# Shaping a minibinder against a Pseudomonas tremae integrase

The target is an integrase from Pseudomonas tremae, or possibly one domain of it. Its site is a largely hydrophobic stretch of beta sheet, bordered by a helix and by loops bearing acidic residues.

Target sequence: MRTVAPSALDVMIALHACDIATDYAIHMGIRSGASIIMCSPCCHKQIRQQIQSPALLKPMLQYGLHMGQQAEMVTDSLRALLLEACGYETKVFEFISLEHTNKNKMILAVKCAEPVNPDLLIARIQELKTFYGISEQCLETLLRADGFIG

Starting binder, 94 residues: QSPLVISVSGLDELFSPEIMKSFSPAQRLRVRLLKRQIDLVREIMKTEVDSEEFQDLAVELFQLMVKLDRELEKSGGEDFKVQRVRKNGEIVIV

Backbone model:
């Protein structure tokens, strides 16, 4: 069964999107020309499995909780930088959740009239990936595959 | 449960007479109120608001959508046409 082709979207909201499903949802919003993209990501397995702890950080990251928090920060920072490279202004912030046990972080992206130079953002993305030994992030892969970034 | 991606511009189809009939009278009231709140928040977000106010509105919109999703789950109806995103990025209307 083939999907209905996406029409132009005003706001894209990703609910229940865990791990790389968040990246597919963000990519959908970018492809569709959404003016606002929102998600509250909860799982960061793709990046966590790739992180090679830098020597300086090993005393902190030896604990599973800290590694999980670091993987979360790295993943969502990479997503925000990629969104900015695609012409969005981003905010990453905490909010009051309606559910007691759910994650309360939001990535909010708003299409920018004056986009930042994507080359500088792509360089920062690569530096972050190199520092942590990361080879692949799903959103980046999707964006390179369809030419949204070089 | 499959990831749910909802285009806010596509919400009007969720409130068709056929779908609304699948709700109990109490659910119908709650869903209608949620839609009105969602539409109001969307209209305010299109006005000139500062960055902090915009963030608050974005959170409100997100939480209203979570409440709406919860009501849709309670109905469990196969007749709901909600966009879902598969792992491969394919949109399916279910």
């Amino acid at each position: 069964m083939r999907t209905v082709a996406p029409s132009a979207l005003d706001v894209m909201i990703a609910l229940h999107a865990c791990d790389i499903a968040t990246d597919y949802a963000i990519h959908m919003g970018i492809r569709s020309g959404a003016s606002i993209i929102m998600c509250s990501p909860c799982c960061h397995k793709q990046i966590r499995q790739q992180i090679q702890s830098p020597a300086l950080l090993k005393p902190m990251l030896q604990y599973g909780l800290h590694m999980g928090q670091q993987a979360e920060m790295v993943t969502d920072s990479l997503r925000a930088l990629l969104l900015e490279a695609c012409g969005y202004e981003t905010k990453v912030f905490e909010f009051i959740s309606l559910e007691h046990t759910n994650k309360n972080k939001m990535i909010l992206a708003v299409k920018c009239a004056e986009p930042v130079n994507p080359d500088l953002l792509i360089a920062r993305i690569q530096e972050l990936k190199t520092f942590y030994g990361i080879s692949e992030q799903c959103l980046e892969t999707l964006l390179r595959a369809d030419g949204f970034i070089g | 449960q499959s990831p749910l991606v909802i285009s806010v511009s596509g919400l009007d189809e969720l409130f068709s007479p056929e779908i609304m009939k699948s709700f109990s009278p109490a659910q119908r009231l709650r869903v209608r109120l949620l839609k009105r709140q969602i539409d109001l928040v969307r209209e305010i977000m299109k006005t000139e608001v500062d960055s902090e106010e915009f963030q608050d509105l974005a959170v409100e919109l997100f939480q209203l959508m979570v409440k709406l999703d919860r009501e849709l789950e309670k109905s469990g109806g196969e007749d709901f046409k909600v966009q879902r995103v598969r792992k491969n990025g394919e949109i399916v209307i279910v």

The binder's first strand pairs with the target's backbone from V11 to L15, while its fourth helix, including F54, A58 and F62, lies across the sheet. Every structure and binding effect here comes from building and evaluating computer models, with nothing measured. Each variant adds binder mutations to the template, the best design so far.

## P3→H/F54→I

Binder P3, in the opening loop, touches target A17 and A21, and F54 rests on target I36, L108 and V110. What happens with histidine and isoleucine in their places?

Predicted affinity is about the same, and the template stays. H3 turns to target H16 and C18, while I54 only grazes the sheet. Binder M45 now meets target I36, perhaps compensating.

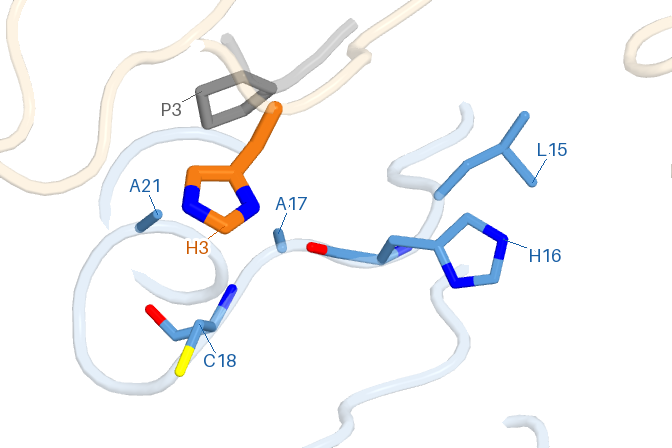
P3→H near target H16, A17, C18 and A21, with the old side chain gray, the new one orange and target residues blue. The close-ups each come from a single predicted structure, whose polar contacts are dashed; only those that persist from model to model count as bonds in the text.

## F62→M

The binder's F62 ring sits among target I13, L15, S40, F95 and M106. How does methionine compare?

The predicted effect is neutral, so F62 remains. Methionine reaches all those partners except S40, suggesting that a flexible hydrophobic chain can fill much the same space.

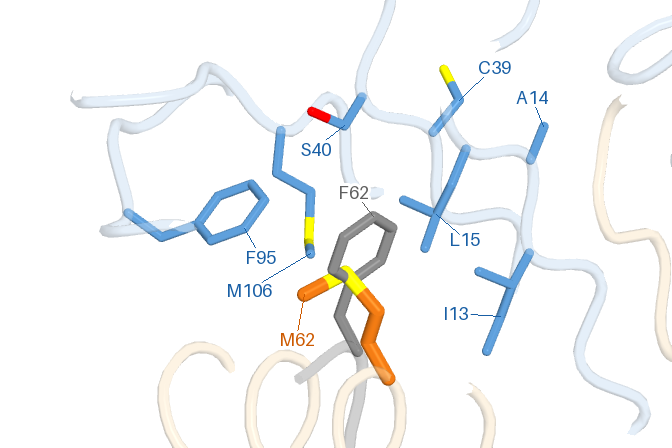
F62→M among target I13, L15, S40, F95 and M106.

## S9→E/A58→I

Just past the strand, binder S9 brushes target L9 and D10, while A58 faces target L108. What do glutamate and isoleucine do here?

Predicted affinity is lower, and the pair is dropped. The model cannot place this binder reliably. Glutamate might repel target D10, or isoleucine might crowd the sheet, but the two cannot be separated.

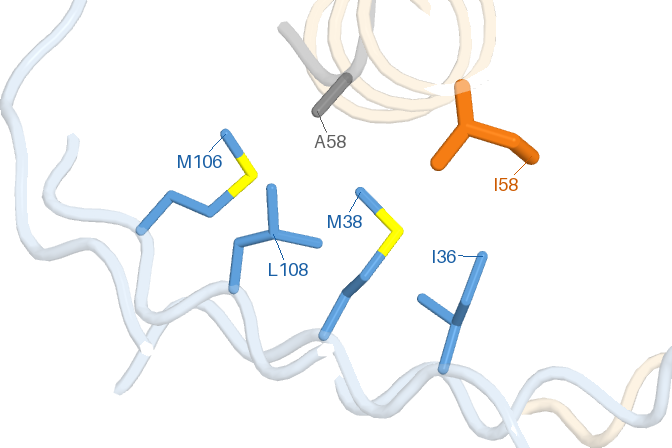
A58→I beside target I36, M38, M106 and L108.

## V5→I/E90→Q

On the binder's strand, V5 contacts target M12 and A25; E90, in the fifth helix, has no lasting partner. Does enlarging one and neutralizing the other matter?

Predicted affinity hardly moves, and neither is kept. I5 adds target M28 and Q90 stays unengaged, so an extra hydrophobic contact need not bring a gain.

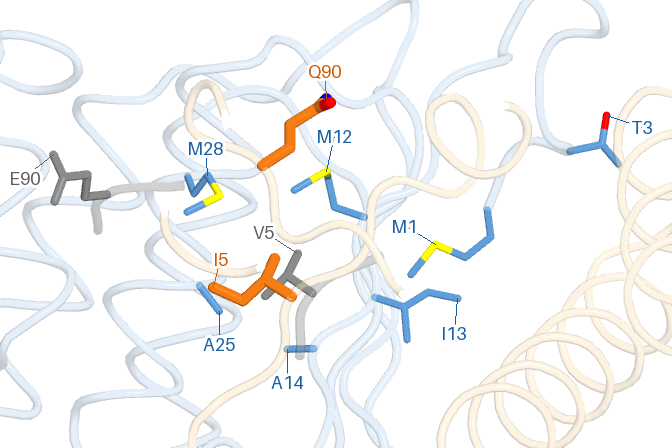
V5→I/E90→Q with target M12, A25 and M28.

## V66→K/V92→E

Binder V66, on the fourth helix, leans on target L15, while V92 makes no steady contact. What if both become charged?

Predicted affinity is higher, and this variant becomes the template. K66 still touches target L15, and adds a hydrogen bond to target S97 and a salt bridge to E99. Lysine plausibly suits this border, with a hydrocarbon stem for the sheet and a charged tip for the loop. E92 finds no partner, although it may contribute.

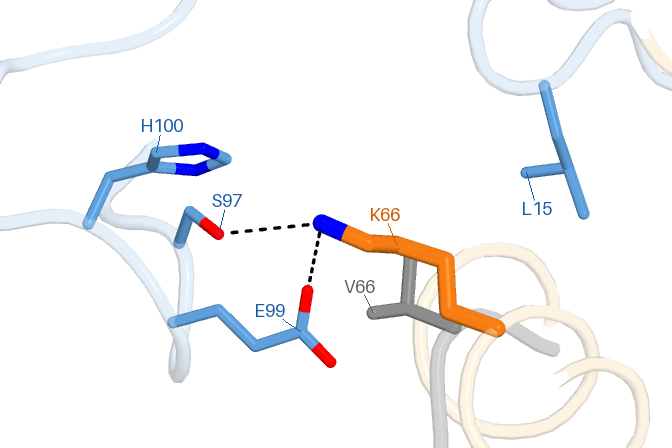
V66→K near target L15, S97 and E99.

## D50→N/G89→N

Binder loop residue D50 has no regular partner, and G89 skims target Y24. What comes of asparagine at both?

The predicted effect is negligible, leaving the template as it is. N50 stays free, and N89 touches target Y24 and R31, probably too lightly to matter.

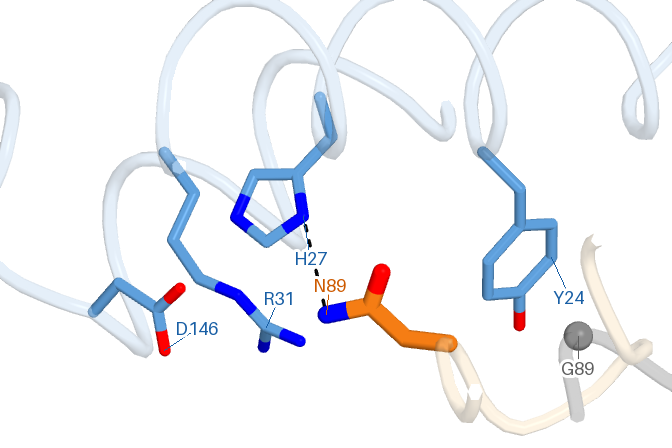
G89→N near target Y24, H27 and R31.

## I93→D

Near the binder's end, I93 holds no steady contact with the target. Does an acid here make a difference?

Predicted affinity stays level, and I93 is retained. Aspartate is equally unengaged, which likely explains the indifference.

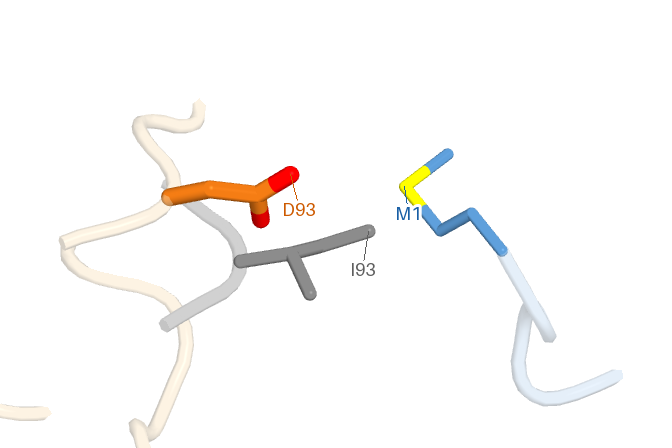
I93→D with target M1.

## R70→E/K87→M

Binder R70, on the fourth helix, forms a salt bridge with target E99, and K87 grazes target I20. What follows from reversing the first charge and removing the second?

There is little net change in predicted affinity, so the template stands. The bridge disappears, while M87 settles against target I20 and A21 and its backbone hydrogen-bonds to target Y24. A loss and a gain may be cancelling.

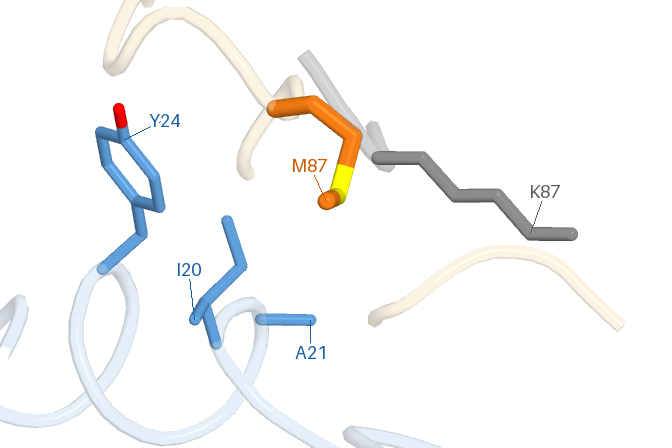
K87→M beside target I20, A21 and Y24.

## R42→E

R42, in the binder's third helix, has no stable target contact. How does the opposite charge fare?

The predicted effect is neutral, and the mutation is set aside. E42 reaches target L9, while binder L61 loses target V11. The sign of this charge seems to matter little.

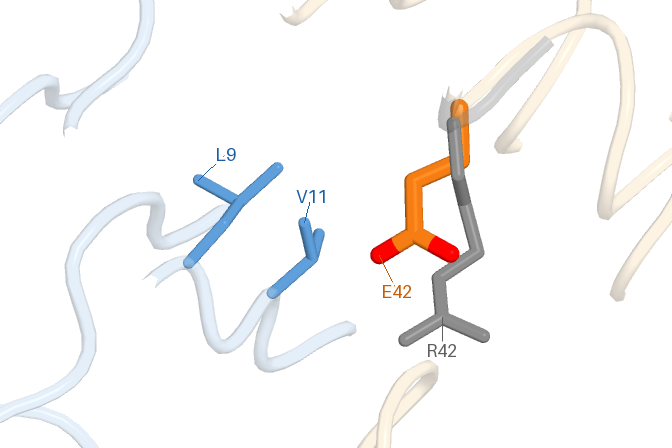
R42→E near target L9 and V11.

## V49→E

Binder V49 lies in a loop without a consistent partner. What does glutamate bring?

Predicted affinity is essentially unchanged, so valine stays. E49 also finds nothing to hold, probably leaving its charge in water.

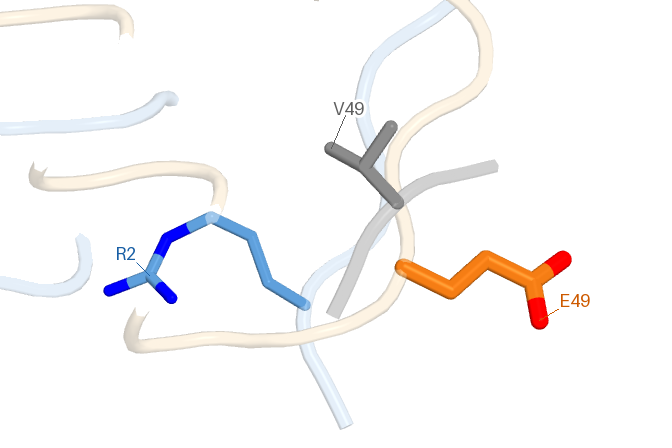
V49→E with target R2.

## R42→A

Binder R42 still has no steady hold on the target. What if it is cut back to alanine?

The predicted effect is positive, and A42 joins the template. Alanine itself only brushes target V11, but the binder shifts: its S9 backbone bonds to target D10, M45 meets target I36, and K46 meets target V11, while V5, V8 and L61 each lose a contact. Since glutamate brings no such gain, small size may be what allows this seating.

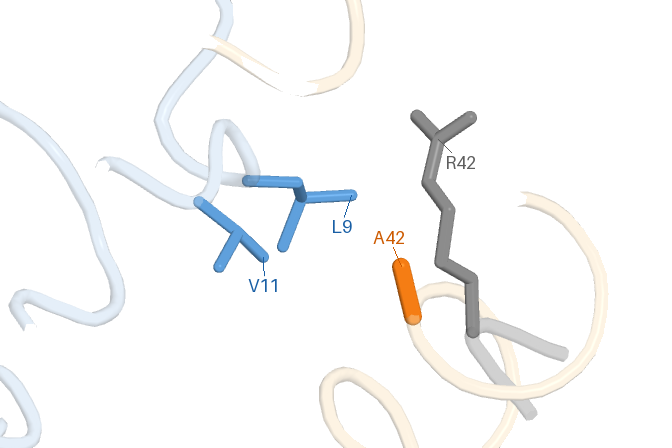
R42→A near target L9 and V11.

## S7→E/K67→W

On the binder's strand, S7 hydrogen-bonds to target D10; on its fourth helix, K67 just reaches target L98. How do glutamate and tryptophan perform?

Predicted affinity is far lower, and both are discarded. E7 touches target M12 but lies close to the like charge of D10. The binder shifts, and its S9 loses its bonds to that aspartate. W67 rests on target L98 and bonds to E99. Repulsion is a plausible cause, though tryptophan may share the blame.

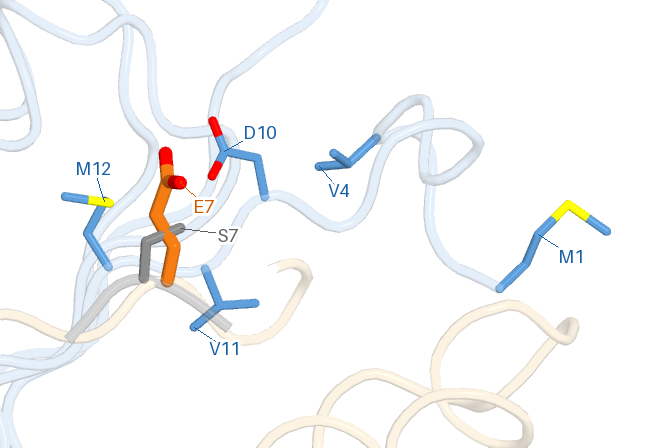
S7→E beside target D10, V11 and M12.

## M45→F

Binder M45, on the third helix, lies against target I36. What does an aromatic ring change?

Very little in predicted affinity, so methionine remains. F45 spans target V11, I36 and M38, but binder F54 loses I36 and binder L61 loses M38. The ring appears to take over its neighbors' contacts.

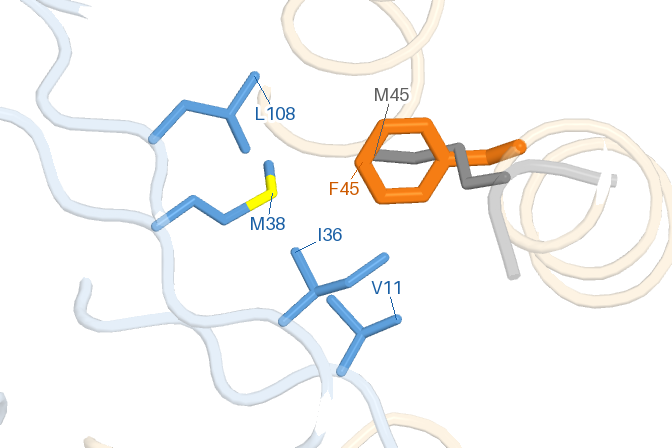
M45→F among target V11, I36 and M38.

## S9→T

Binder S9 bonds to target D10 through both backbone and side chain. Does an added methyl group register?

The predicted effect is about nil, and serine stays. T9 rests against target D10 and bonds instead to the backbone of target A8, while binder S7 loses its bond to D10. New packing by binder P3 and V5 may offset the losses.

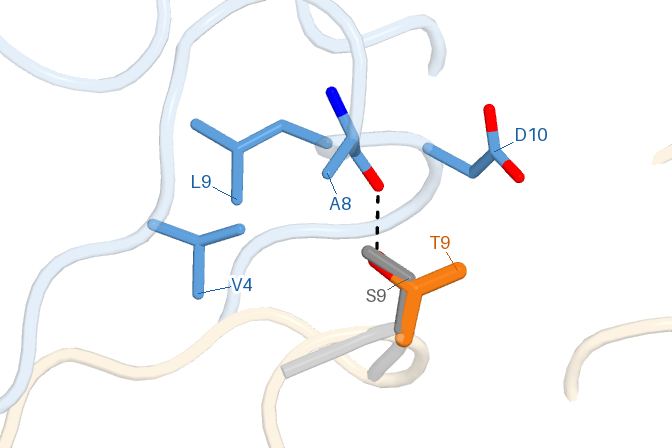
S9→T near target A8, L9 and D10.

## S7→H/A58→L

Binder S7 bonds to target D10, and A58 now nestles against target M38 and L108. What happens when both grow?

The predicted effect is strongly negative, and the template is unchanged. No trustworthy bound arrangement emerges. Both variants that enlarge A58 fare badly, suggesting a tight space, but each carries another mutation near target D10.

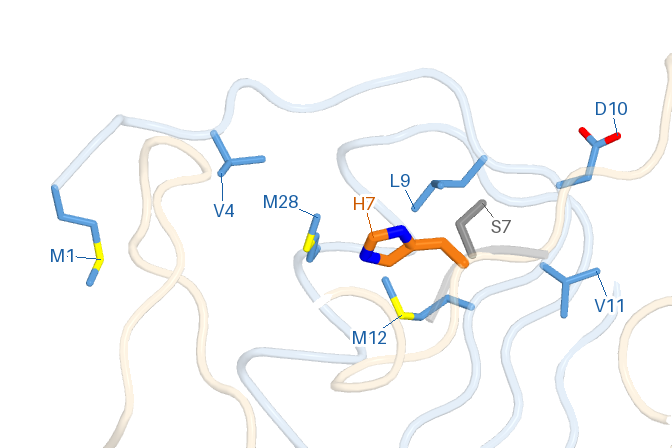
S7→H beside target D10, V11 and M12.

## S7→K/K87→W

Binder S7 retains its bond to target D10, while K87 now lacks a steady partner. Where do lysine and tryptophan lead?

Predicted affinity is comparable, and neither is adopted. K7 lies against target D10 and M12, and W87 against target Y24 and A25. Position 7 can apparently hold a long side chain, so charge may matter more than length, unless tryptophan masks a cost.

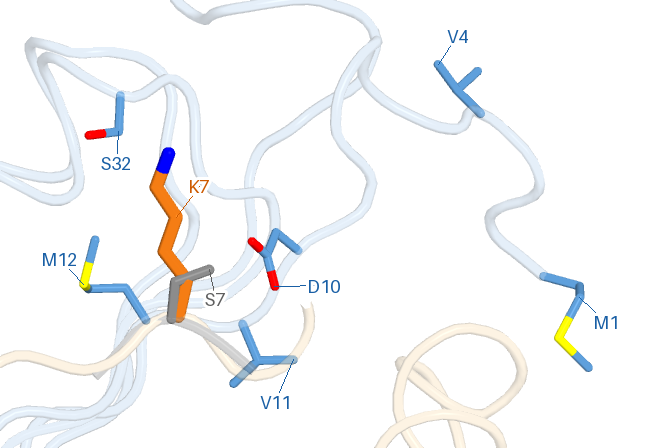
S7→K beside target D10 and M12.

## F80→Y

F80, in the binder's fifth helix, makes no sustained target contact. What does adding a hydroxyl do?

Predicted affinity is higher, and Y80 enters the template. Tyrosine also stays clear of the target, although binder V5 picks up target M12 and A14, and binder F62 adds target C39. The effect may be indirect; the contacts do not explain it.

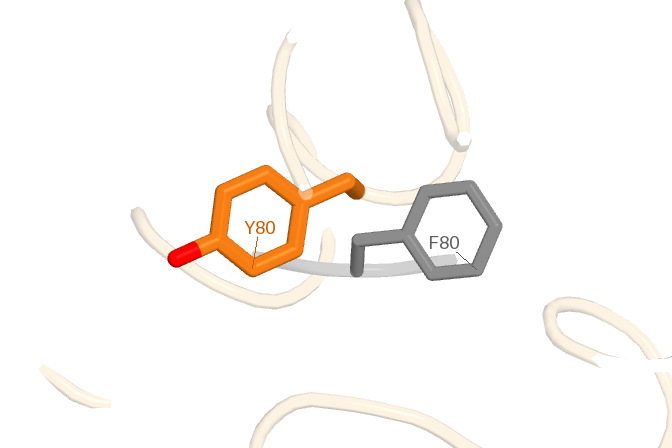
F80→Y, with no target residue close enough to be drawn.

## What the target favors

The best design carries R42→A/V66→K/F80→Y/V92→E. Its predicted affinity is far higher than the starting binder's, and its interface is modelled with confidence.

Final sequence: QSPLVISVSGLDELFSPEIMKSFSPAQRLRVRLLKRQIDLVAEIMKTEVDSEEFQDLAVELFQLMKKLDRELEKSGGEDYKVQRVRKNGEIEIV

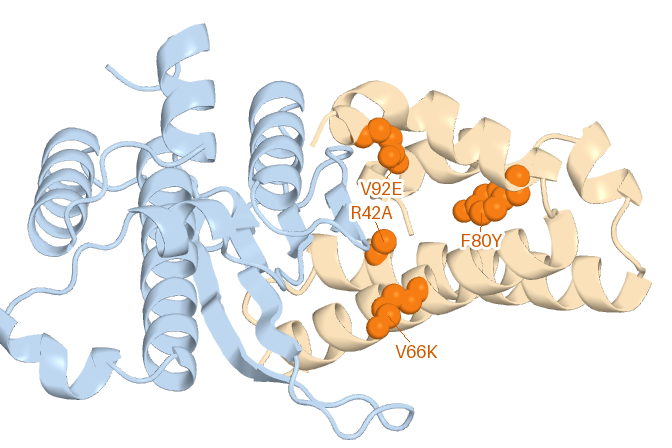
The final complex, with the target pale blue, the binder pale orange and side chains that differ from the start as orange spheres.

The predictions favor a binder whose residues 4 to 8 pair with the target's V11 to L15 strand, with hydrophobic F54, V59, L61, F62 and M65 covering the sheet. Methionine is tolerated at binder position 62, and extra bulk at 5 or 45 brings no evident gain. Alanine is favored at 42 and appears the safer choice at 58.

Around that core, the models favor hydrogen-bond donors such as binder S7 and S9 beside target D10, and positive charge toward target E99. Binder K66 is favored together with E92, although R70 holds the salt bridge in the final model. Tyrosine is preferred at 80 for unclear reasons.

The predictions argue against acids at binder positions 7 and 9, histidine at 7, bulky residues at 58 and possibly tryptophan at 67, though each warning rests on paired mutations.